# Mutating a nanobody against a MoaD/ThiS family protein

The target is a MoaD/ThiS family protein from Chloroflexota.

Target sequence: MKIEVNLVAAYKLIAQKGRLTLELPEKSSVHDVIKAVVKTAPALKSHWLEKDGSPSQQLHPFLNGDDVSTLSEGLNTCLETGDSLEFIPPLSGG

Starting nanobody, numbered sequentially like the target rather than by an antibody scheme: DVQLVESGGGLVQPGGSLRLSCAASGDTSRIVLYGWYRQAPGKQRELVATIEKGGTTAYADSVKGRFTISRDNAKNTVYLQMNSLRPEDTAVYYCNAYSISDSGRLYEYWGQGTLVTVSS

A model of the two together, with the target as the first chain:
Amino acid sequence: MKIEVNLVAAYKLIAQKGRLTLELPEKSSVHDVIKAVVKTAPALKSHWLEKDGSPSQQLHPFLNGDDVSTLSEGLNTCLETGDSLEFIPPLSGG
Amino acid sequence: DVQLVESGGGLVQPGGSLRLSCAASGDTSRIVLYGWYRQAPGKQRELVATIEKGGTTAYADSVKGRFTISRDNAKNTVYLQMNSLRPEDTAVYYCNAYSISDSGRLYEYWGQGTLVTVSS
């Protein structure tokens, strides 16, 4: 299945590209997309993953415009062909 | 709803400076991220600089040390100070913003752009 990924702001600059189309197995999750993007753009690894390989709690993906943290399955939410994910840097003050 | 209006573009010689402004109006209290983008003729639009609600900035490598993004919260205005301008900085410059609603819904807004021409 094909998933659109949009990297916003600092993530776009770190990855040196803003839009990715990923080919993933059926029933892949948001978590699977995070791993696939890091594989394609390794410079994002230290920003998106903890040392144990788990996604950073400061990572805020939006699935079709909705904050994934508001979905019942969170990062385990399964995706469908044509879904779009947007990744925006943390919003906390500096 | 949010509207963004850019100003400050014009013709400048290489080595010169310009300051772009982006005035935001409407429901600006939910804006979490502003950005400046540019598009040169025949090229794809590229990110130039961003500023987060908390003040953290990021810059494209091509403009680091020459451009500064800043904001004035009282005026709901974002600025791009462009110094040491080069012919390759010639582009239409666009203001961009993201907002997040109370329900976690992401919205994106664009201005209409302002032209910057750097030529000798």

All structures and changes in binding described here are computed predictions, and none has been checked by measurement.

## R105S

The starting design is our first reference. Its R105, in CDR3, grips a target loop, hydrogen bonding to the N64 backbone, packing against G65 and forming a salt bridge with D66. With R105S, predicted affinity is much lower, and the candidate cannot be placed reliably on the target. Serine presumably lacks the reach and charge to keep that grip.

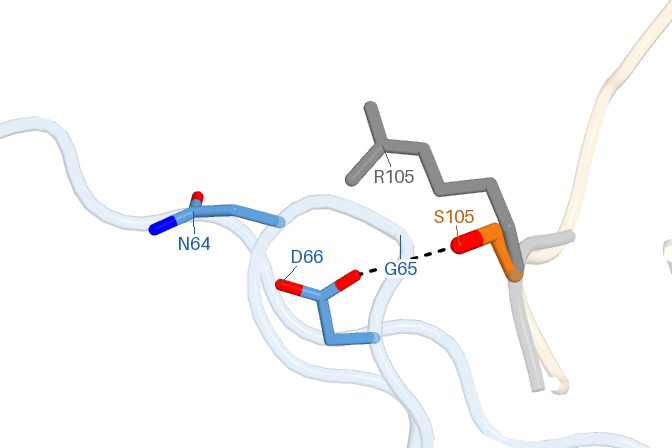
R105S beside target N64, G65 and D66, with the old side chain in gray, the new one in orange and target residues in blue. The close-ups each come from a single predicted structure, whose polar contacts are dashed; only those that persist from model to model count as bonds in the text.

## E52R and L106P

E52 in CDR2 only grazes the target's P89 and P90. L106 in CDR3 rests against target F62, G65, E86 and I88, and makes a backbone hydrogen bond with G65. Mutating them to E52R and L106P is expected to hurt badly, leaving no dependable binding mode. I suspect the proline, which has no amide hydrogen and constrains the backbone, but the charge reversal may contribute.

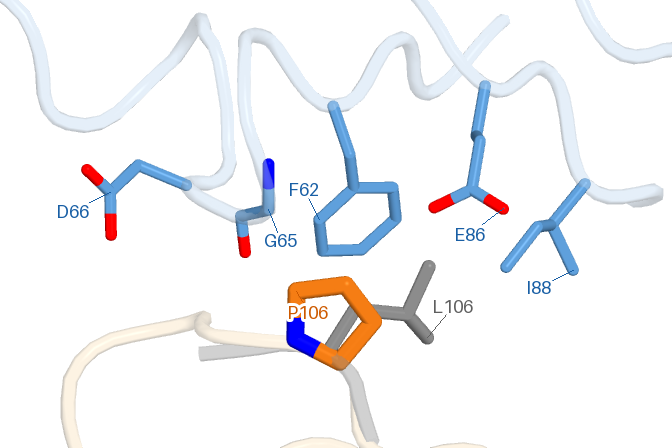
L106P, overlaid on the reference pose, with target F62, G65, D66, E86 and I88.

## V32I and I100N

V32I enlarges a CDR1 side chain that touches target L91, while I100N makes a polar residue of a CDR3 isoleucine lying against target F62. The candidate ranks far worse, and its position on the target is uncertain. Asparagine is a poor partner for a phenyl ring, though crowding by I32 is also possible.

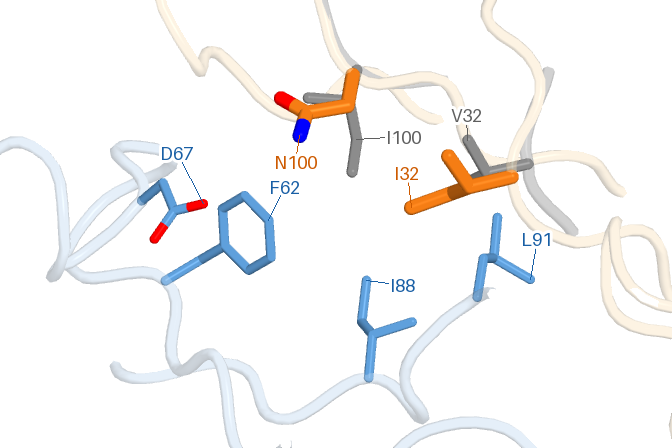
V32I and I100N with target F62, D67, I88 and L91.

## G54T

G54 in CDR2 brushes the end of the target's tail, S92 to G94. G54T leaves predicted binding essentially unchanged. The threonine makes only glancing contact with target L91 and G93, so there seems to be room here but little to gain. The starting design remains the reference.

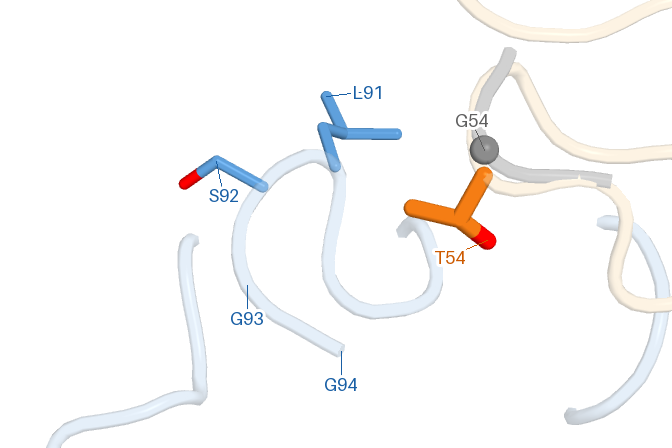
G54T beside target L91, S92, G93 and G94.

## L106I

L106I swaps the CDR3 leucine that lies on target F62, G65, E86 and I88 for its isomer. Predicted binding is sharply reduced, and no convincing complex emerges. Size and hydrophobicity are conserved, so shape probably matters: isoleucine branches right next to the backbone, which could disturb the packing or the hydrogen bond with G65.

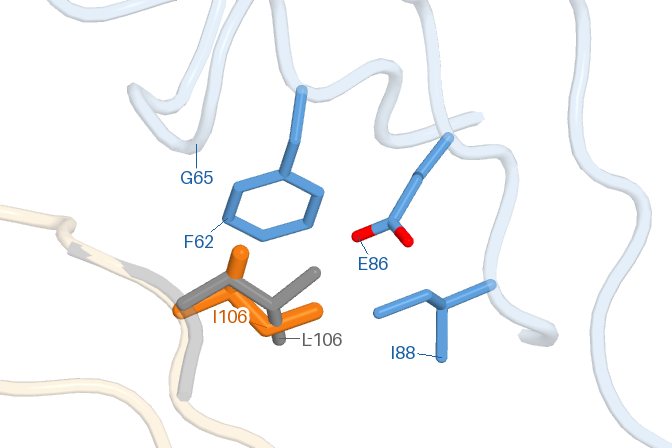
L106I with target F62, G65, E86 and I88.

## K53R and G104L

K53 in CDR2 has no consistent contact with the target, and G104 in CDR3 offers a backbone hydrogen bond to target D67. The candidate with K53R and G104L ranks better and becomes the reference.

L104 keeps the backbone bond and now packs against target D67 and T70. R53 just reaches target G93 and G94, while the binder's A58 slips off target A10. Covering surface that glycine left bare is the likelier source of the gain, although the two mutations are not separated.

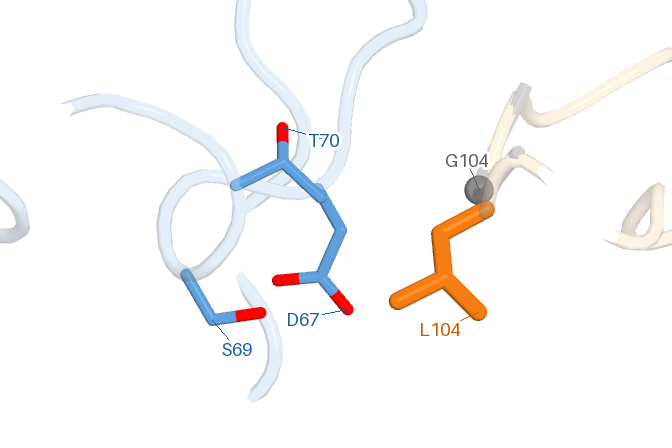
G104L with target D67, S69 and T70.

## L104V

L104V shortens the side chain that now covers target D67 and T70. This is expected to hurt severely, and the model no longer settles on a pose. Lost packing alone is an unlikely explanation, since glycine supported a complex here. More plausibly, valine's β-branch interferes with the backbone pairing to D67.

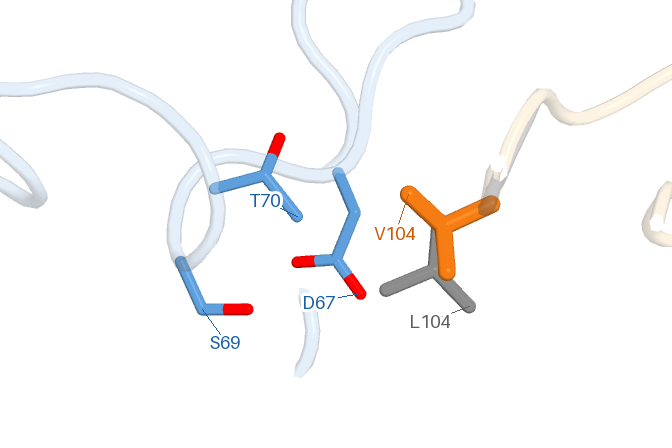
L104V with target D67, S69 and T70.

## S103A

S103, in CDR3, lies at the very edge of contact with target T70. With S103A, predicted affinity is about the same. Alanine skims T70 just as serine does, suggesting that the hydroxyl contributes little. The reference keeps its serine.

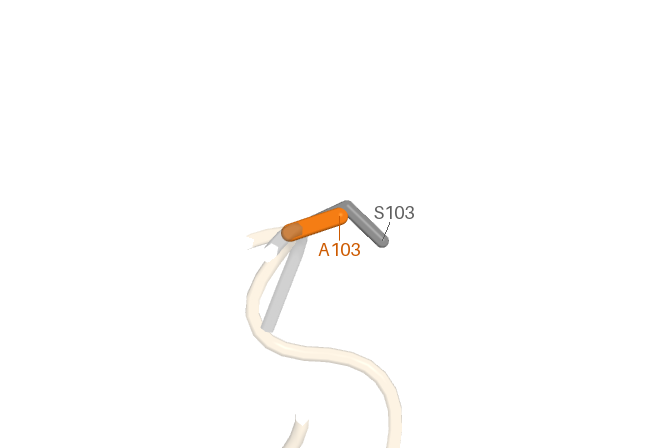
S103A, with no target residue near enough to be drawn.

## L33N and A58H

L33 in CDR1 packs against target A9, and A58 in CDR2 now only grazes target L13. L33N and A58H together improve predicted binding, and both are carried forward.

H58 lies against A10 in the target's helix, whereas N33 hardly reaches A9. Elsewhere, framework Y37 gains a hydrogen bond to target K12, and L106 loses its packing with target I88. The nanobody may be seating itself more snugly on the helix, but neither mutation can take the credit alone.

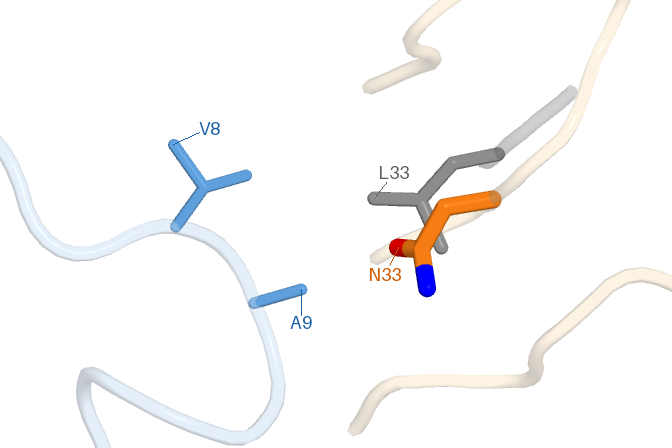
L33N with target V8 and A9.

## I100V

In the reference, I100 of CDR3 touches both F62 and L91 of the target. I100V trims it by one carbon. Predicted affinity is higher, making this the new reference. Valine keeps both contacts, and the binder's E52 now packs against target P89. A smaller side chain that is still hydrophobic perhaps lets the target's tail settle closer.

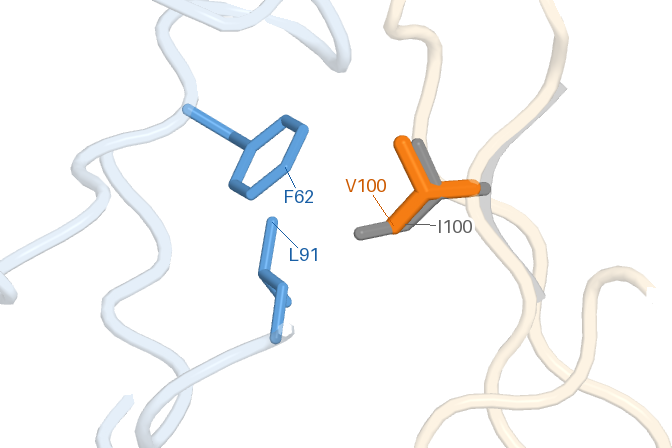
I100V with target F62 and L91.

## H58A and S103G

H58A removes the ring that rests on target A10, and S103G removes a side chain that skims target T70. The pair ranks much worse. A58 still packs against A10 and G103 has no lasting contact, so the contacts do little to explain such a drop. A smaller footprint on the helix or a floppier CDR3 could be responsible.

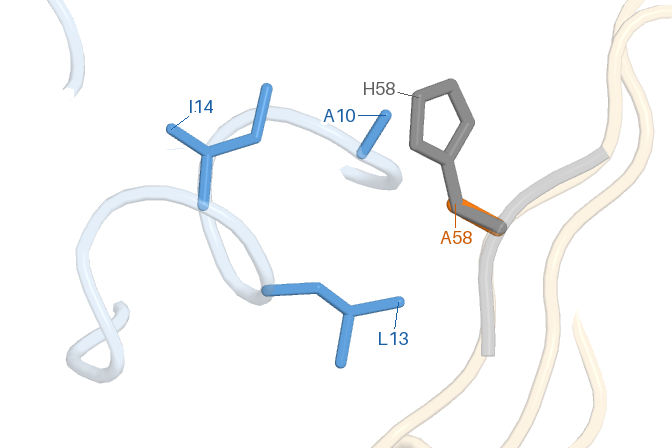
H58A with target A10, L13 and I14.

## G54S and R105S

G54S adds a small side chain where the binder brushes target S92 to G94. It comes with R105S, which again replaces the arginine holding target N64, G65 and D66. Predicted binding is reduced.

This time there is a complex to inspect. S54 remains peripheral, and S105 hydrogen bonds to D66 but gives up the salt bridge and the contacts with N64 and G65. Given the earlier results at both positions, losing the arginine is the probable cause.

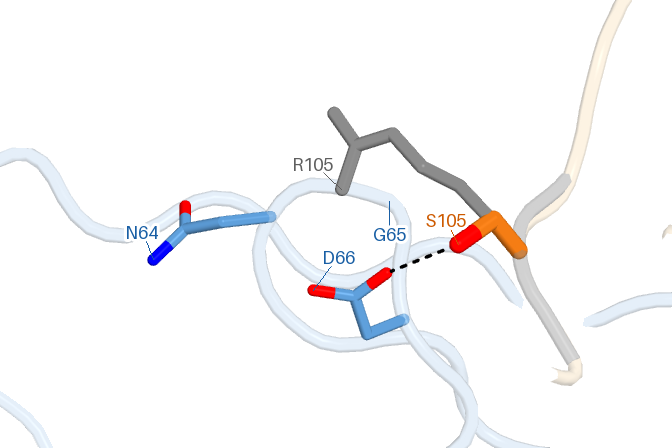
R105S with target N64, G65 and D66.

## L104Y and L106F

L104Y and L106F put aromatic rings in place of two CDR3 leucines. L104 covers target D67 and T70, L106 covers target F62 and E86, and each also makes a backbone hydrogen bond. Predicted affinity falls a long way.

The backbone bonds survive, and F106 even extends to target V8 and I88. However, Y104 no longer packs on D67, the binder's T50 loses target A10, and its Y98 loses target I88. The rings may be gaining local contact by displacing the rest of the interface.

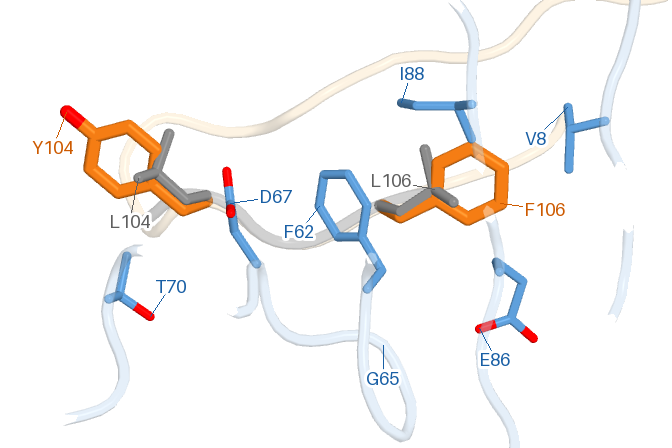
L104Y and L106F with target V8, F62, G65, D67, T70, E86 and I88.

## T50I and Y59F

In CDR2, T50 sits against target A9 and A10, while Y59 is only marginally in touch with target L13. T50I and Y59F each remove a hydroxyl, and the first also adds bulk. The candidate ranks far worse and has no well-defined pose. Isoleucine may be too large against the two alanines, although an effect of Y59F cannot be excluded.

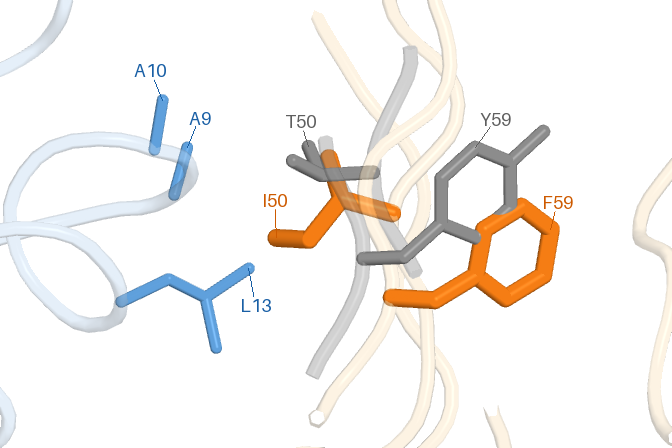
T50I and Y59F with target A9, A10 and L13.

## H58F and S103V

H58F exchanges the ring on target A10 for a nonpolar one, and S103V puts a branched side chain near target T70. Together they are expected to hurt considerably. F58 and V103 touch the same residues as their predecessors, but the binder's T50 comes away from target A10 and its E52 from target P89. CDR2 appears to shift, and either mutation could be behind it.

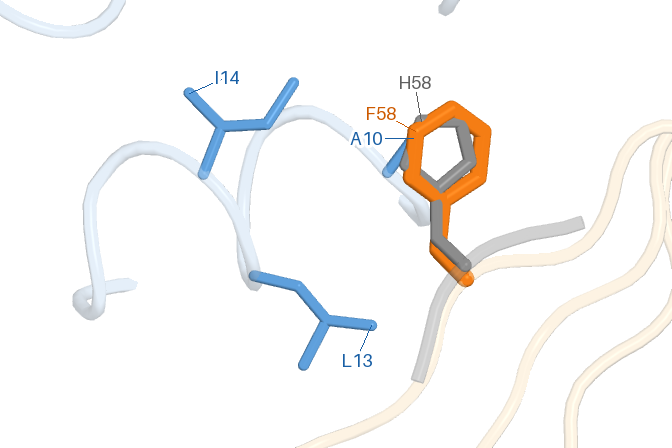
H58F with target A10, L13 and I14.

## V32T and S103F

V32T introduces a hydroxyl where CDR1 meets target L91, and S103F adds a large ring at the fringe near target T70. Predicted binding is greatly reduced. T32 still packs against L91, and F103 finds no steady partner. The contacts give no clear cause, though a polar group against leucine and an unpartnered hydrophobic ring could both be costly.

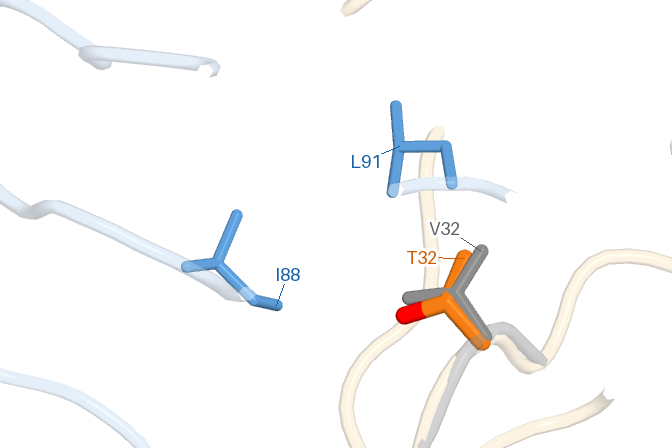
V32T with target I88 and L91.

## L106S

L106S makes a small, polar residue of the leucine that covers target F62 and E86 and pairs its backbone with G65. Predicted affinity is far lower. Serine keeps the backbone bond and some contact with F62, and both S106 and the binder's Y98 now hydrogen bond to E86. These bonds apparently cannot replace leucine's nonpolar packing, perhaps because water serves the glutamate just as well.

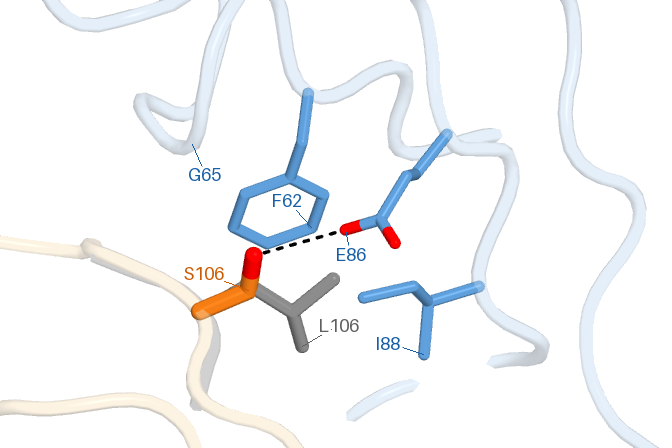
L106S with target F62, G65, E86 and I88.

## T50R

T50R places a long, charged side chain where threonine meets target A9 and A10. It ranks much worse, with no trustworthy pose. The alanines offer nothing to balance the charge, and this result and the T50I candidate both suggest little space for anything larger than threonine.

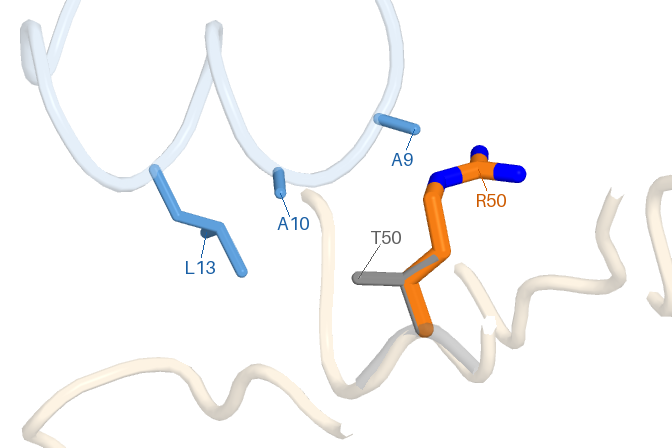
T50R, overlaid on the reference pose, with target A9, A10 and L13.

## R53W and Y98F

R53 in CDR2 now lies against target G93, and Y98 in CDR3 packs against target V8 and I88. With R53W and Y98F, predicted binding is much weaker and the complex is poorly defined. Tryptophan may fit badly beside the tail, or the tyrosine hydroxyl may matter in a way its contacts do not reveal.

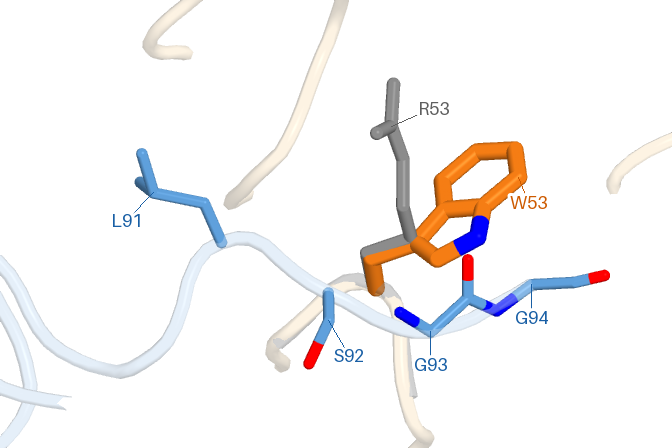
R53W, overlaid on the reference pose, with target L91, S92, G93 and G94.

## The final design

The best design is the reference established by I100V, which also carries L33N, K53R, A58H and G104L. It ranks far better than the starting nanobody, and its interface is predicted with confidence.

Final sequence: DVQLVESGGGLVQPGGSLRLSCAASGDTSRIVNYGWYRQAPGKQRELVATIERGGTTHYADSVKGRFTISRDNAKNTVYLQMNSLRPEDTAVYYCNAYSVSDSLRLYEYWGQGTLVTVSS

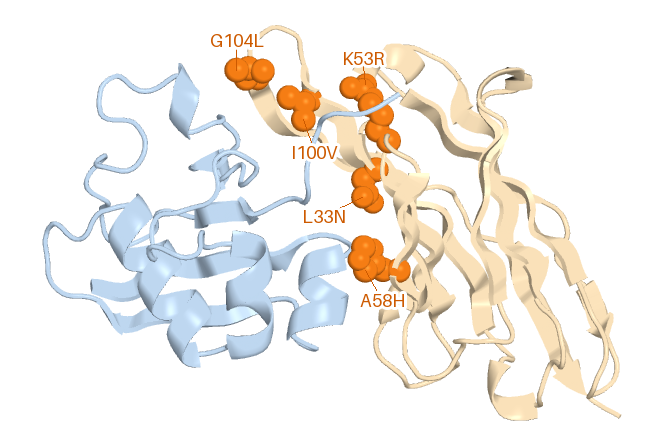
The final complex, with the target in pale blue, the binder in pale orange and the side chains that differ from the start as orange spheres.

## What this target wants from a binder

The predictions favor a CDR3 that pairs its backbone with target G65 and D67, using leucine, arginine and leucine at binder positions 104 to 106. L104 covers target D67 and T70, R105 supplies reach and positive charge for N64 and D66, and L106 packs on F62 and E86. At 100, a compact hydrophobic valine is preferred against target F62 and L91. The best design also keeps V32 on target L91 and Y98 on target V8 and I88.

On the target's helix, the predictions favor a small residue at binder position 50, against A9 and A10. Framework L47 packs on target A9, K12 and L13, and Y37 hydrogen bonds to K12. H58 with N33 is favored as a pair, and R53 is supported only in combination with L104.

They argue against β-branching at 104 or 106, aromatic rings at both together, serine at 105 or 106, and added bulk at 50. Threonine at 54 and alanine at 103 are tolerated without predicted gain, while the other changes at 103 appear only in pairs that rank much worse. Throughout, a new local contact is expected to help only when the rest of the interface still fits well around it.